# Designing an antibody Fv against a Peptidase A2 domain

The target was a Peptidase A2 domain-containing protein from Candidatus Levybacteria.

Target sequence (residues named without VH or VL belong here): MPKYPYFIPSDKIYKPWIKVSLGYRKTHKITPAVIVALVDSGADVCFCSKDIGIWLGIQFSKKSSTTFTAANRSSFKAVKETITLYTGERNYECPFYFSDTLPHETPIILGQLGFFDHFKITFDLQNKEIEII

Starting Fv, numbered sequentially along each chain: VH: EVKLVESGPELKKPGETVKISCKASGFTFTNYVMNWVKQAPGKGLKWMGWINVNSGDPTYADDFKGRFAFSLETSASTAYLQINNLKNEDTATYFCARQSLTNDDDIYWGQGTTLTVSS VL: DIVMTQAPATLSVTPGDRVSLSCRASQSLLTYLYWYQQKSHESPRLLLKYAKEPLSGIPSRFSGSGSGSDFTLTINSVEPEDVGMYYCQNAVSSPLTFGGGTKLEIK

Here is the predicted structure of the unmutated complex.
């Protein structure tokens, strides 16, 4: 049973972070540094920093963007690209939306489409654990 | 205790083939990549690539596409490096190193396998 | 490919000296950089991950700083057993290139 601790990477609040790697089949590149990803049930989709997309060799200049509205009603643009998500239990092709508006401390957001639709997730802040089956 | 034990030293002639093994123990042989790293005598470390122990998919650095092959024997928790058509510049120590793609495990290194290729 | 450049190539010091080893990357790594120590005839030993995070058992005299493309390994007070090679490694994407190394030696 894969349980992961809530931890405090930079802002002193316990949050459901997991560590992942990302791969891109077109370039065969993988980001082997285990990158923190926020498990966020409030996100419609998965988001990723464009810096990581560049590391993977994604060519953003040739791709169209999609406009999103954040919870604070601001808008931002992101480019959709399918990448390999490595999660410990499963590795699968996952659509991500790449944006340069993500904070440096939150490089990956795992949302409803792409993450929550592949796993049963239990959030247990009282025990500082997240379980992902 | 995590351990990576590489096969013993090899002495070869140009044109021959060598197969170096890296046997893993002390952990479940899953959800890792096995890196291969070359160090020529008196030289620095050169990343050769890795093999994903789950999928068996290898990734090679450009200089190691062709004569070099990574493989696995999962039932024996062993990774292999094969070098075909050996050349004198293949003389080096070859390391395996375990690395996780999904957690903060330490990177553990094998002891290295010394390969000498001479006429 | 990301090019890793280390300086100086050789560093000759007296025990007790504070020394700094430089590593520069050809593109941003954020903090995703590893530092290794390799003593003569040994396997590399991971000292720091993510530029600054020491592994268990690493002496406190080793510290890391920097982010982006410029990184520094500092040895606060060099001891004779610190003699060896020091390598940085790109940890962001394959190929996981190493720097050329810095040799630390005692005068």
């Amino acid at each position: 049973m894969p349980k992961y601790p809530y931890f405090i990477p930079s802002d002193k609040i316990y949050k459901p972070w997991i560590k992942v790697s990302l791969g891109y089949r077109k370039t065969h590149k993988i980001t082997p540094a285990v990158i923190v990803a926020l498990v966020d049930s409030g996100a419609d989709v998965c988001f990723c920093s464009k810096d990581i997309g560049i590391w993977l060799g994604i060519q953003f200049s040739k791709k169209s963007s999609t406009t999103f509205t954040a919870a604070n009603r601001s808008s931002f643009k992101a480019v959709k690209e399918t990448i390999t998500l490595y999660t410990g239990e499963r590795n699968y092709e996952c659509p991500f939306y790449f944006s340069d508006t993500l904070p440096h401390e939150t490089p990956i957001i795992l949302g409803q489409l792409g993450f929550f639709d592949h796993f049963k997730i239990t959030f247990d802040l009282q025990n500082k654990e997240i379980e992902i089956i | 205790e995590v351990k990576l034990v590489e096969s013993g030293p090899e002495l070869k002639k140009p044109g021959e083939t060598v197969k170096i093994s890296c046997k893993a123990s002390g952990f479940t042989f899953t959800n890792y990549v096995m890196n291969w790293v070359k160090q020529a005598p008196g030289k620095g470390l050169k990343w050769m690539g890795w093999i994903n122990v789950n999928s068996g998919d290898p990734t090679y650095a450009d200089d190691f596409k062709g004569r070099f092959a990574f493989s696995l024997e999962t039932s024996a928790s062993t990774a292999y490096l094969q070098i075909n058509n050996l050349k004198n510049e293949d003389t080096a120590t070859y390391f395996c190193a375990r690395q996780s793609l999904t957690n903060d495990d330490d990177i553990y290194w094998g002891q290295g396998t010394t390969l000498t290729v001479s006429s | 490919d990301i090019v890793m450049t280390q300086a100086p190539a050789t560093l000759s010091v007296t025990p007790g000296d504070r020394v700094s080893l430089s590593c520069r990357a050809s593109q941003s790594l954020l903090t995703y950089l590893y530092w290794y120590q390799q003593k003569s005839h040994e396997s590399p030993r991971l000292l720091l991950k993510y530029a600054k995070e020491p592994l268990s058992g690493i002496p406190s005299r080793f510290s890391g700083s920097g982010s982006g493309s410029d990184f520094t390994l500092t040895i606060n007070s060099v001891e004779p057993e610190d003699v060896g090679m020091y390598y940085c490694q790109n940890a962001v994407s394959s190929p996981l290139t190493f720097g050329g190394g810095t040799k630390l030696e005692i005068k």

Every structure and outcome below was computed, and nothing was measured.

## CDR-L1 and the heavy-chain loops

The first variant combined VH N52Y and N103Y with VL L30R and S93Q. VH Asn52 had grazed Tyr86, and VH Asn103 Val34. VL Leu30 and Ser93 had rested on Trp55, the serine also hydrogen-bonding to its backbone. Predicted affinity was higher than for the starting design, making this the reference.

VL Arg30 kept the Trp55 contact while adding a salt bridge to Asp51 and hydrogen bonds to Ser49 and the His104 backbone. Arginine suits such a site, with a long stem for packing and a charged tip. VL Gln93 only packed on Trp55. VH Tyr52 lay on Tyr86 and hydrogen-bonded to Asn91, while VH Tyr103 met Gly88. No single change could claim the gain.

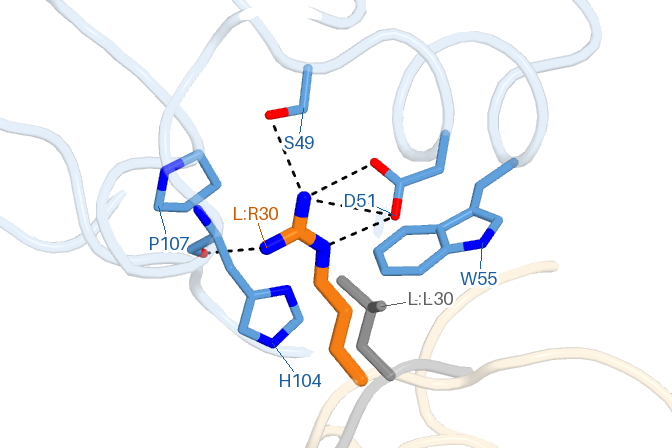
VL L30R with Ser49, Asp51, Trp55 and His104, showing the old side chain gray, the new orange and target residues blue. Each close-up shows one of several predicted models, with close polar atoms joined by dashes; the discussion ignores those that don't recur across predictions.

VH F29Y changed a CDR-H1 residue with no steady target contact. This variant was predicted to bind more tightly than the reference and replaced it. The tyrosine only brushed Glu89, but VH Thr30 and Asn31 gained hydrogen bonds to that glutamate, while VH Gln99 lost one to Pro32. The benefit probably came through loop positioning.

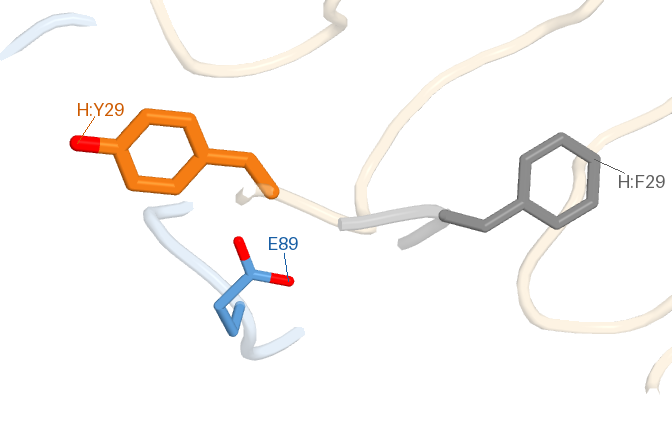
VH F29Y near Glu89, with the old binder laid onto the new pose.

## CDR-H3 and its neighbours

VH L101E replaced a leucine that packed against Ser21, Pro32 and Tyr86 and hydrogen-bonded to Ser21 through its backbone. The modelled association was far weaker than the reference's. No reliable pose emerged, plausibly because burying a carboxylate in this largely nonpolar pocket is costly.

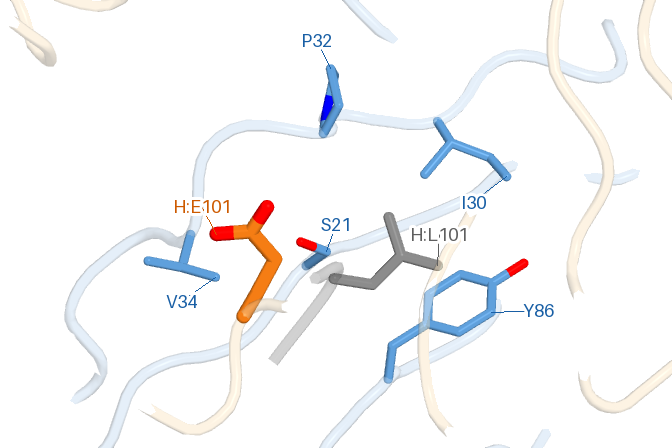
VH L101E laid onto the earlier pose, among Ser21, Pro32 and Tyr86.

VH N31H altered an asparagine that hydrogen-bonded to the Gly88 backbone and contacted Glu89. The variant was computed to bind far less strongly. Histidine lay against Glu89, Arg90 and Asn91 and bonded to the Glu89 backbone, but the Gly88 bond vanished, as did bonds from VH Thr30 and Tyr52. The ring probably fitted this turn less well than the compact amide.

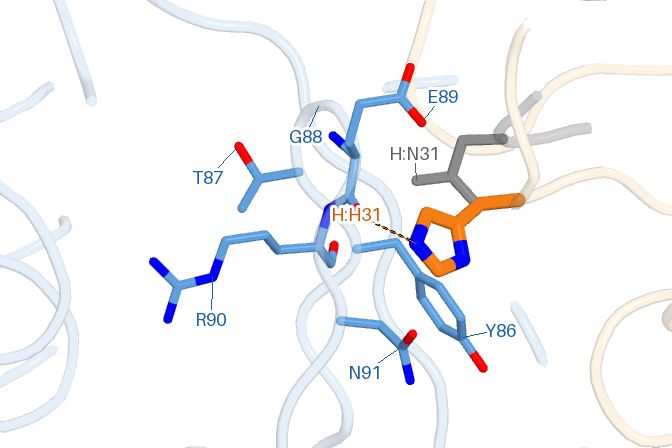
VH N31H beside Gly88, Glu89, Arg90 and Asn91.

VH L101Y put an aromatic ring in place of the leucine lying against Ser21, Pro32 and Tyr86. This binder was expected to engage the target far less tightly. Its placement was uncertain. Since an uncharged replacement also fared badly, the pocket seemed to select for shape as well as polarity.

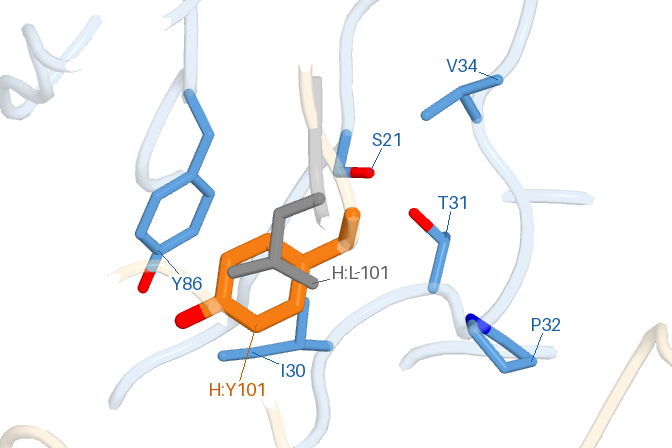
VH L101Y among Ser21, Ile30, Pro32 and Tyr86.

Next came VH L101Q with VL S28R, R30S and Y50H. Besides the pocket leucine, these replaced VL Ser28, whose backbone bonded to Trp55, VL Arg30, the partner of Asp51, and VL Tyr50, which skimmed Ala33 and Val34. Predicted affinity was far lower, with no dependable pose. Losing either the leucine or the salt bridge could have contributed.

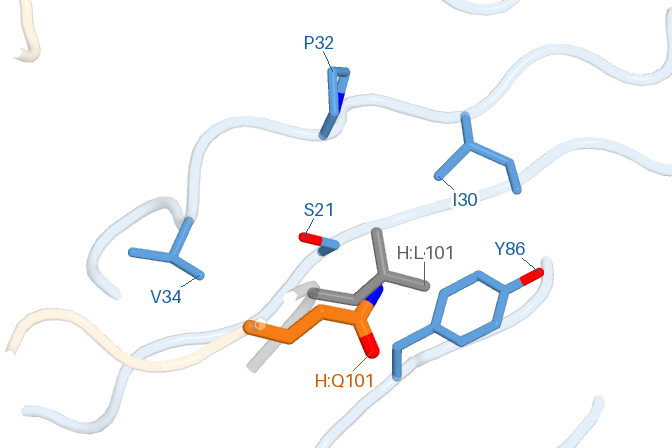
VH L101Q laid onto the earlier pose, near Ser21, Pro32 and Tyr86.

## Around Ala33, Glu89 and Trp55

VL Y34F removed the hydroxyl from a tyrosine that just reached Ala33. The variant was predicted to bind about as tightly as the reference, which stayed. Phenylalanine made no steady contact, although VL Tyr50 settled on Ala33 and VL Arg30 added a bond to His104. The hydroxyl appeared dispensable.

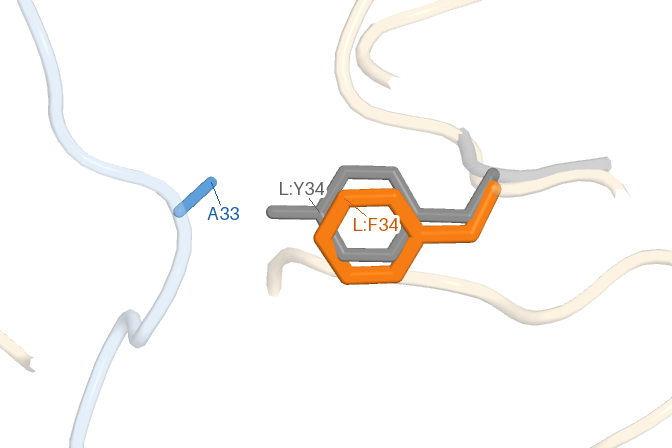
VL Y34F near Ala33.

VH Y29H exchanged the tyrosine at the edge of Glu89. Modelled binding was about as strong as the reference's, and the change was not kept. Histidine packed and hydrogen-bonded against Glu89, but VH Asn31 lost its backbone bond there, perhaps cancelling the benefit.

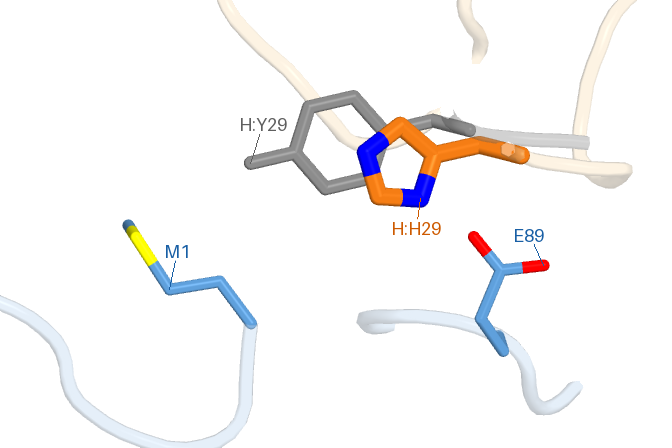
VH Y29H with Met1 and Glu89.

VL V92N replaced a CDR-L3 valine resting on Trp55. The variant was computed to bind far less strongly. Asparagine left Trp55 and only grazed Pro32, while VL Arg30 lost its bond to the His104 backbone and VH Asn31 lost contacts with Glu89. A polar amide was probably a poor substitute for hydrocarbon against the indole.

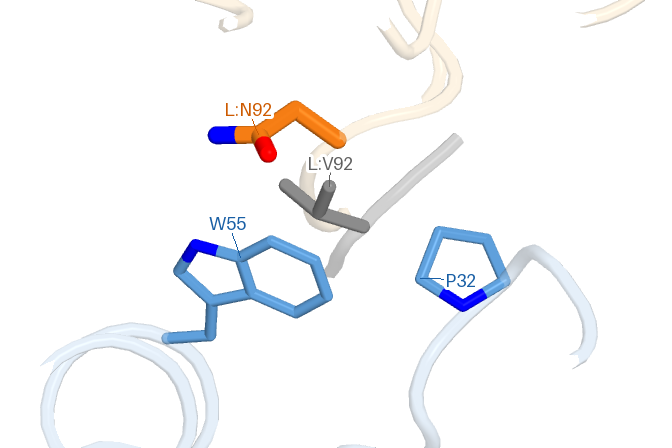
VL V92N with Pro32 and Trp55.

## The heavy-chain loops and CDR-L3

VH Y52F, L101F and T102L came with VL L96F. VH Tyr52 had contacted Tyr86 and Asn91, and VH Leu101 had filled its pocket. VH Thr102 had lain along Tyr86 to Gly88, bonding to the Gly88 backbone, and VL Leu96 had touched Pro32. This binder was expected to engage far less tightly and had no trustworthy pose. Crowding and lost hydroxyls were both plausible causes.

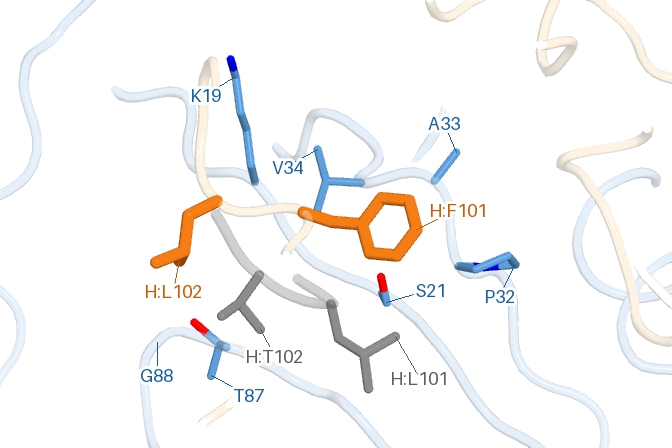
VH L101F and T102L laid onto the earlier pose, near Ser21, Pro32, Thr87 and Gly88.

Another variant joined VH Y29F, S100M and Y103W to VL P95Q. VH Tyr29 had brushed Glu89, VH Ser100 had grazed Pro32 and Val34, and VH Tyr103 had packed on Gly88. VL Pro95 had no steady contact. Predicted affinity was far lower, and the pose was unresolved. Extra CDR-H3 bulk or the lost proline may have distorted the loops.

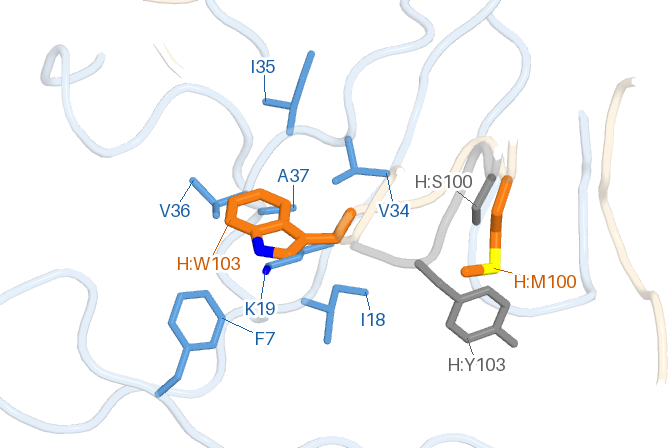
VH Y103W and S100M laid onto the earlier pose, near Lys19, Val34 and Ile35.

VH Y52N, V53I and N54D were combined with VL T31N. VH Tyr52 had contacted Tyr86 and Asn91, VH Asn54 had just reached Asn91, and the other two had no steady partners. The variant was predicted to bind more tightly and became the reference.

The new residues made only glancing contacts or none. VH Asn31 traded its Glu89 contacts for packing on Tyr86, and VL Ser94 gained a hydrogen bond to Lys29. These contacts did not clearly explain the gain.

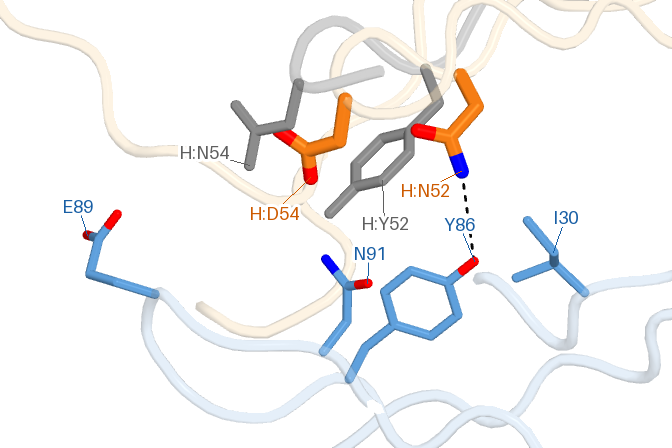
VH Y52N and N54D with Ile30, Tyr86 and Asn91.

VH N31I was paired with VL Y32K. The asparagine had packed on Tyr86 and bonded to Asn91 and the Gly88 and Arg90 backbones. The tyrosine had covered Ala33, Ile35 and Trp55. Modelled binding was far weaker, without a credible pose. Both swaps looked mismatched, putting hydrocarbon at a polar site and charge on a hydrophobic one.

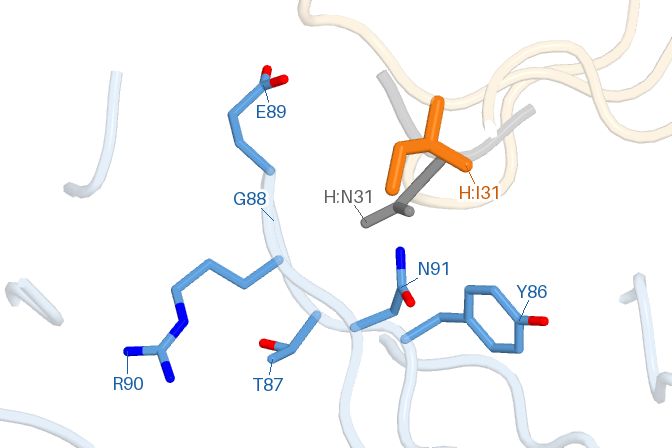
VH N31I laid onto the earlier pose, beside Tyr86, Gly88, Arg90 and Asn91.

VH S100W accompanied VL Y50G, V92N and S94A. VH Ser100 and VL Tyr50 had both skimmed Val34, VL Val92 had rested on Trp55, and VL Ser94 had hydrogen-bonded to Lys29. The variant was computed to bind far less strongly and could not be placed reliably. V92N had already been harmful alone, and the tryptophan may have added crowding.

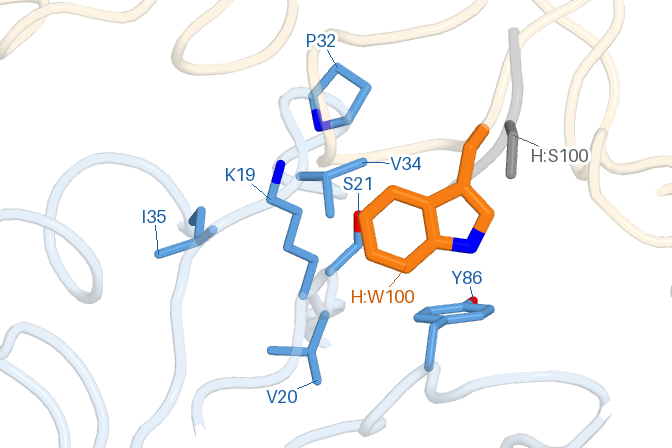
VH S100W laid onto the earlier pose, near Ser21, Pro32 and Val34.

VH S55D and Y103N replaced a serine without steady contacts and a tyrosine that packed on Gly88 and Glu89 and bonded to the latter. This binder was expected to engage the target more tightly and became the reference.

VH Asp55 made no steady contact, and VH Asn103 only grazed Val34. Elsewhere, VH Asp57 bonded to His28 and VL Tyr50 to the Val34 backbone. However, VL Ser94 released Lys29, VH Leu101 left Pro32, and VL Lys49 approached the like-charged Lys19. The gain may have reflected a small overall repositioning.

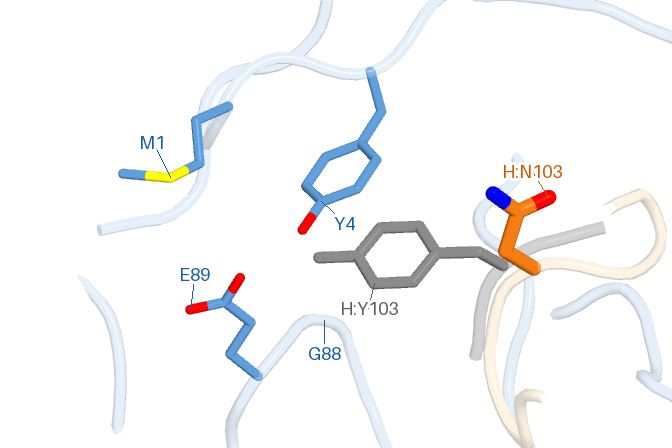
VH Y103N with Gly88 and Glu89.

## What the target wants

That last variant was the best overall, with a confidently modelled interface and far stronger predicted binding than the start. It retained VH F29Y, V53I, N54D and S55D, plus VL L30R, T31N and S93Q.

Final sequence: VH: EVKLVESGPELKKPGETVKISCKASGFTYTNYVMNWVKQAPGKGLKWMGWINIDDGDPTYADDFKGRFAFSLETSASTAYLQINNLKNEDTATYFCARQSLTNDDDIYWGQGTTLTVSS VL: DIVMTQAPATLSVTPGDRVSLSCRASQSLRNYLYWYQQKSHESPRLLLKYAKEPLSGIPSRFSGSGSGSDFTLTINSVEPEDVGMYYCQNAVQSPLTFGGGTKLEIK

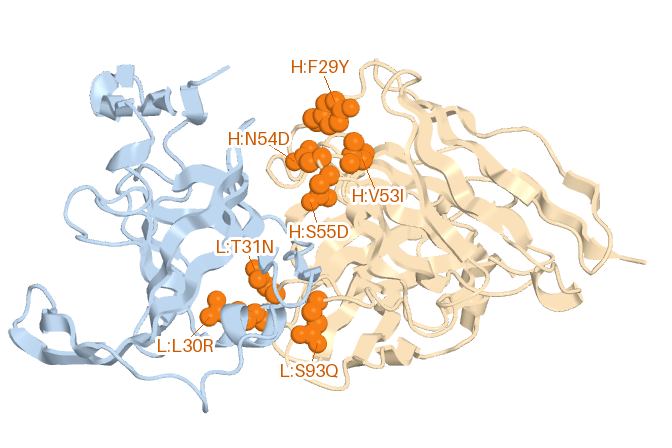
The final complex, with the target pale blue, the binder pale orange and side chains differing from the start as orange spheres.

The predictions favored leucine at VH 101 against Ser21, Ile30 and Tyr86, a compact amide at VH 31 for the Gly88 to Asn91 turn, and a polar ring at VH 29. Around Trp55, they favored nonpolar packing from VL Val92 and probably Tyr32, with VL Arg30 reaching Asp51, although the arginine was never tested alone.

The best model also kept VH Trp50 on Ile30 and Pro32, VH Thr102 on Gly88, VH Asp104 paired with Lys19, and a backbone hydrogen bond from VL Ala91 to Ala33. The predictions argued against charge or aromatic bulk at VH 101, a ring at VH 31, a polar amide at VL 92 and, less certainly, large side chains at VH 100.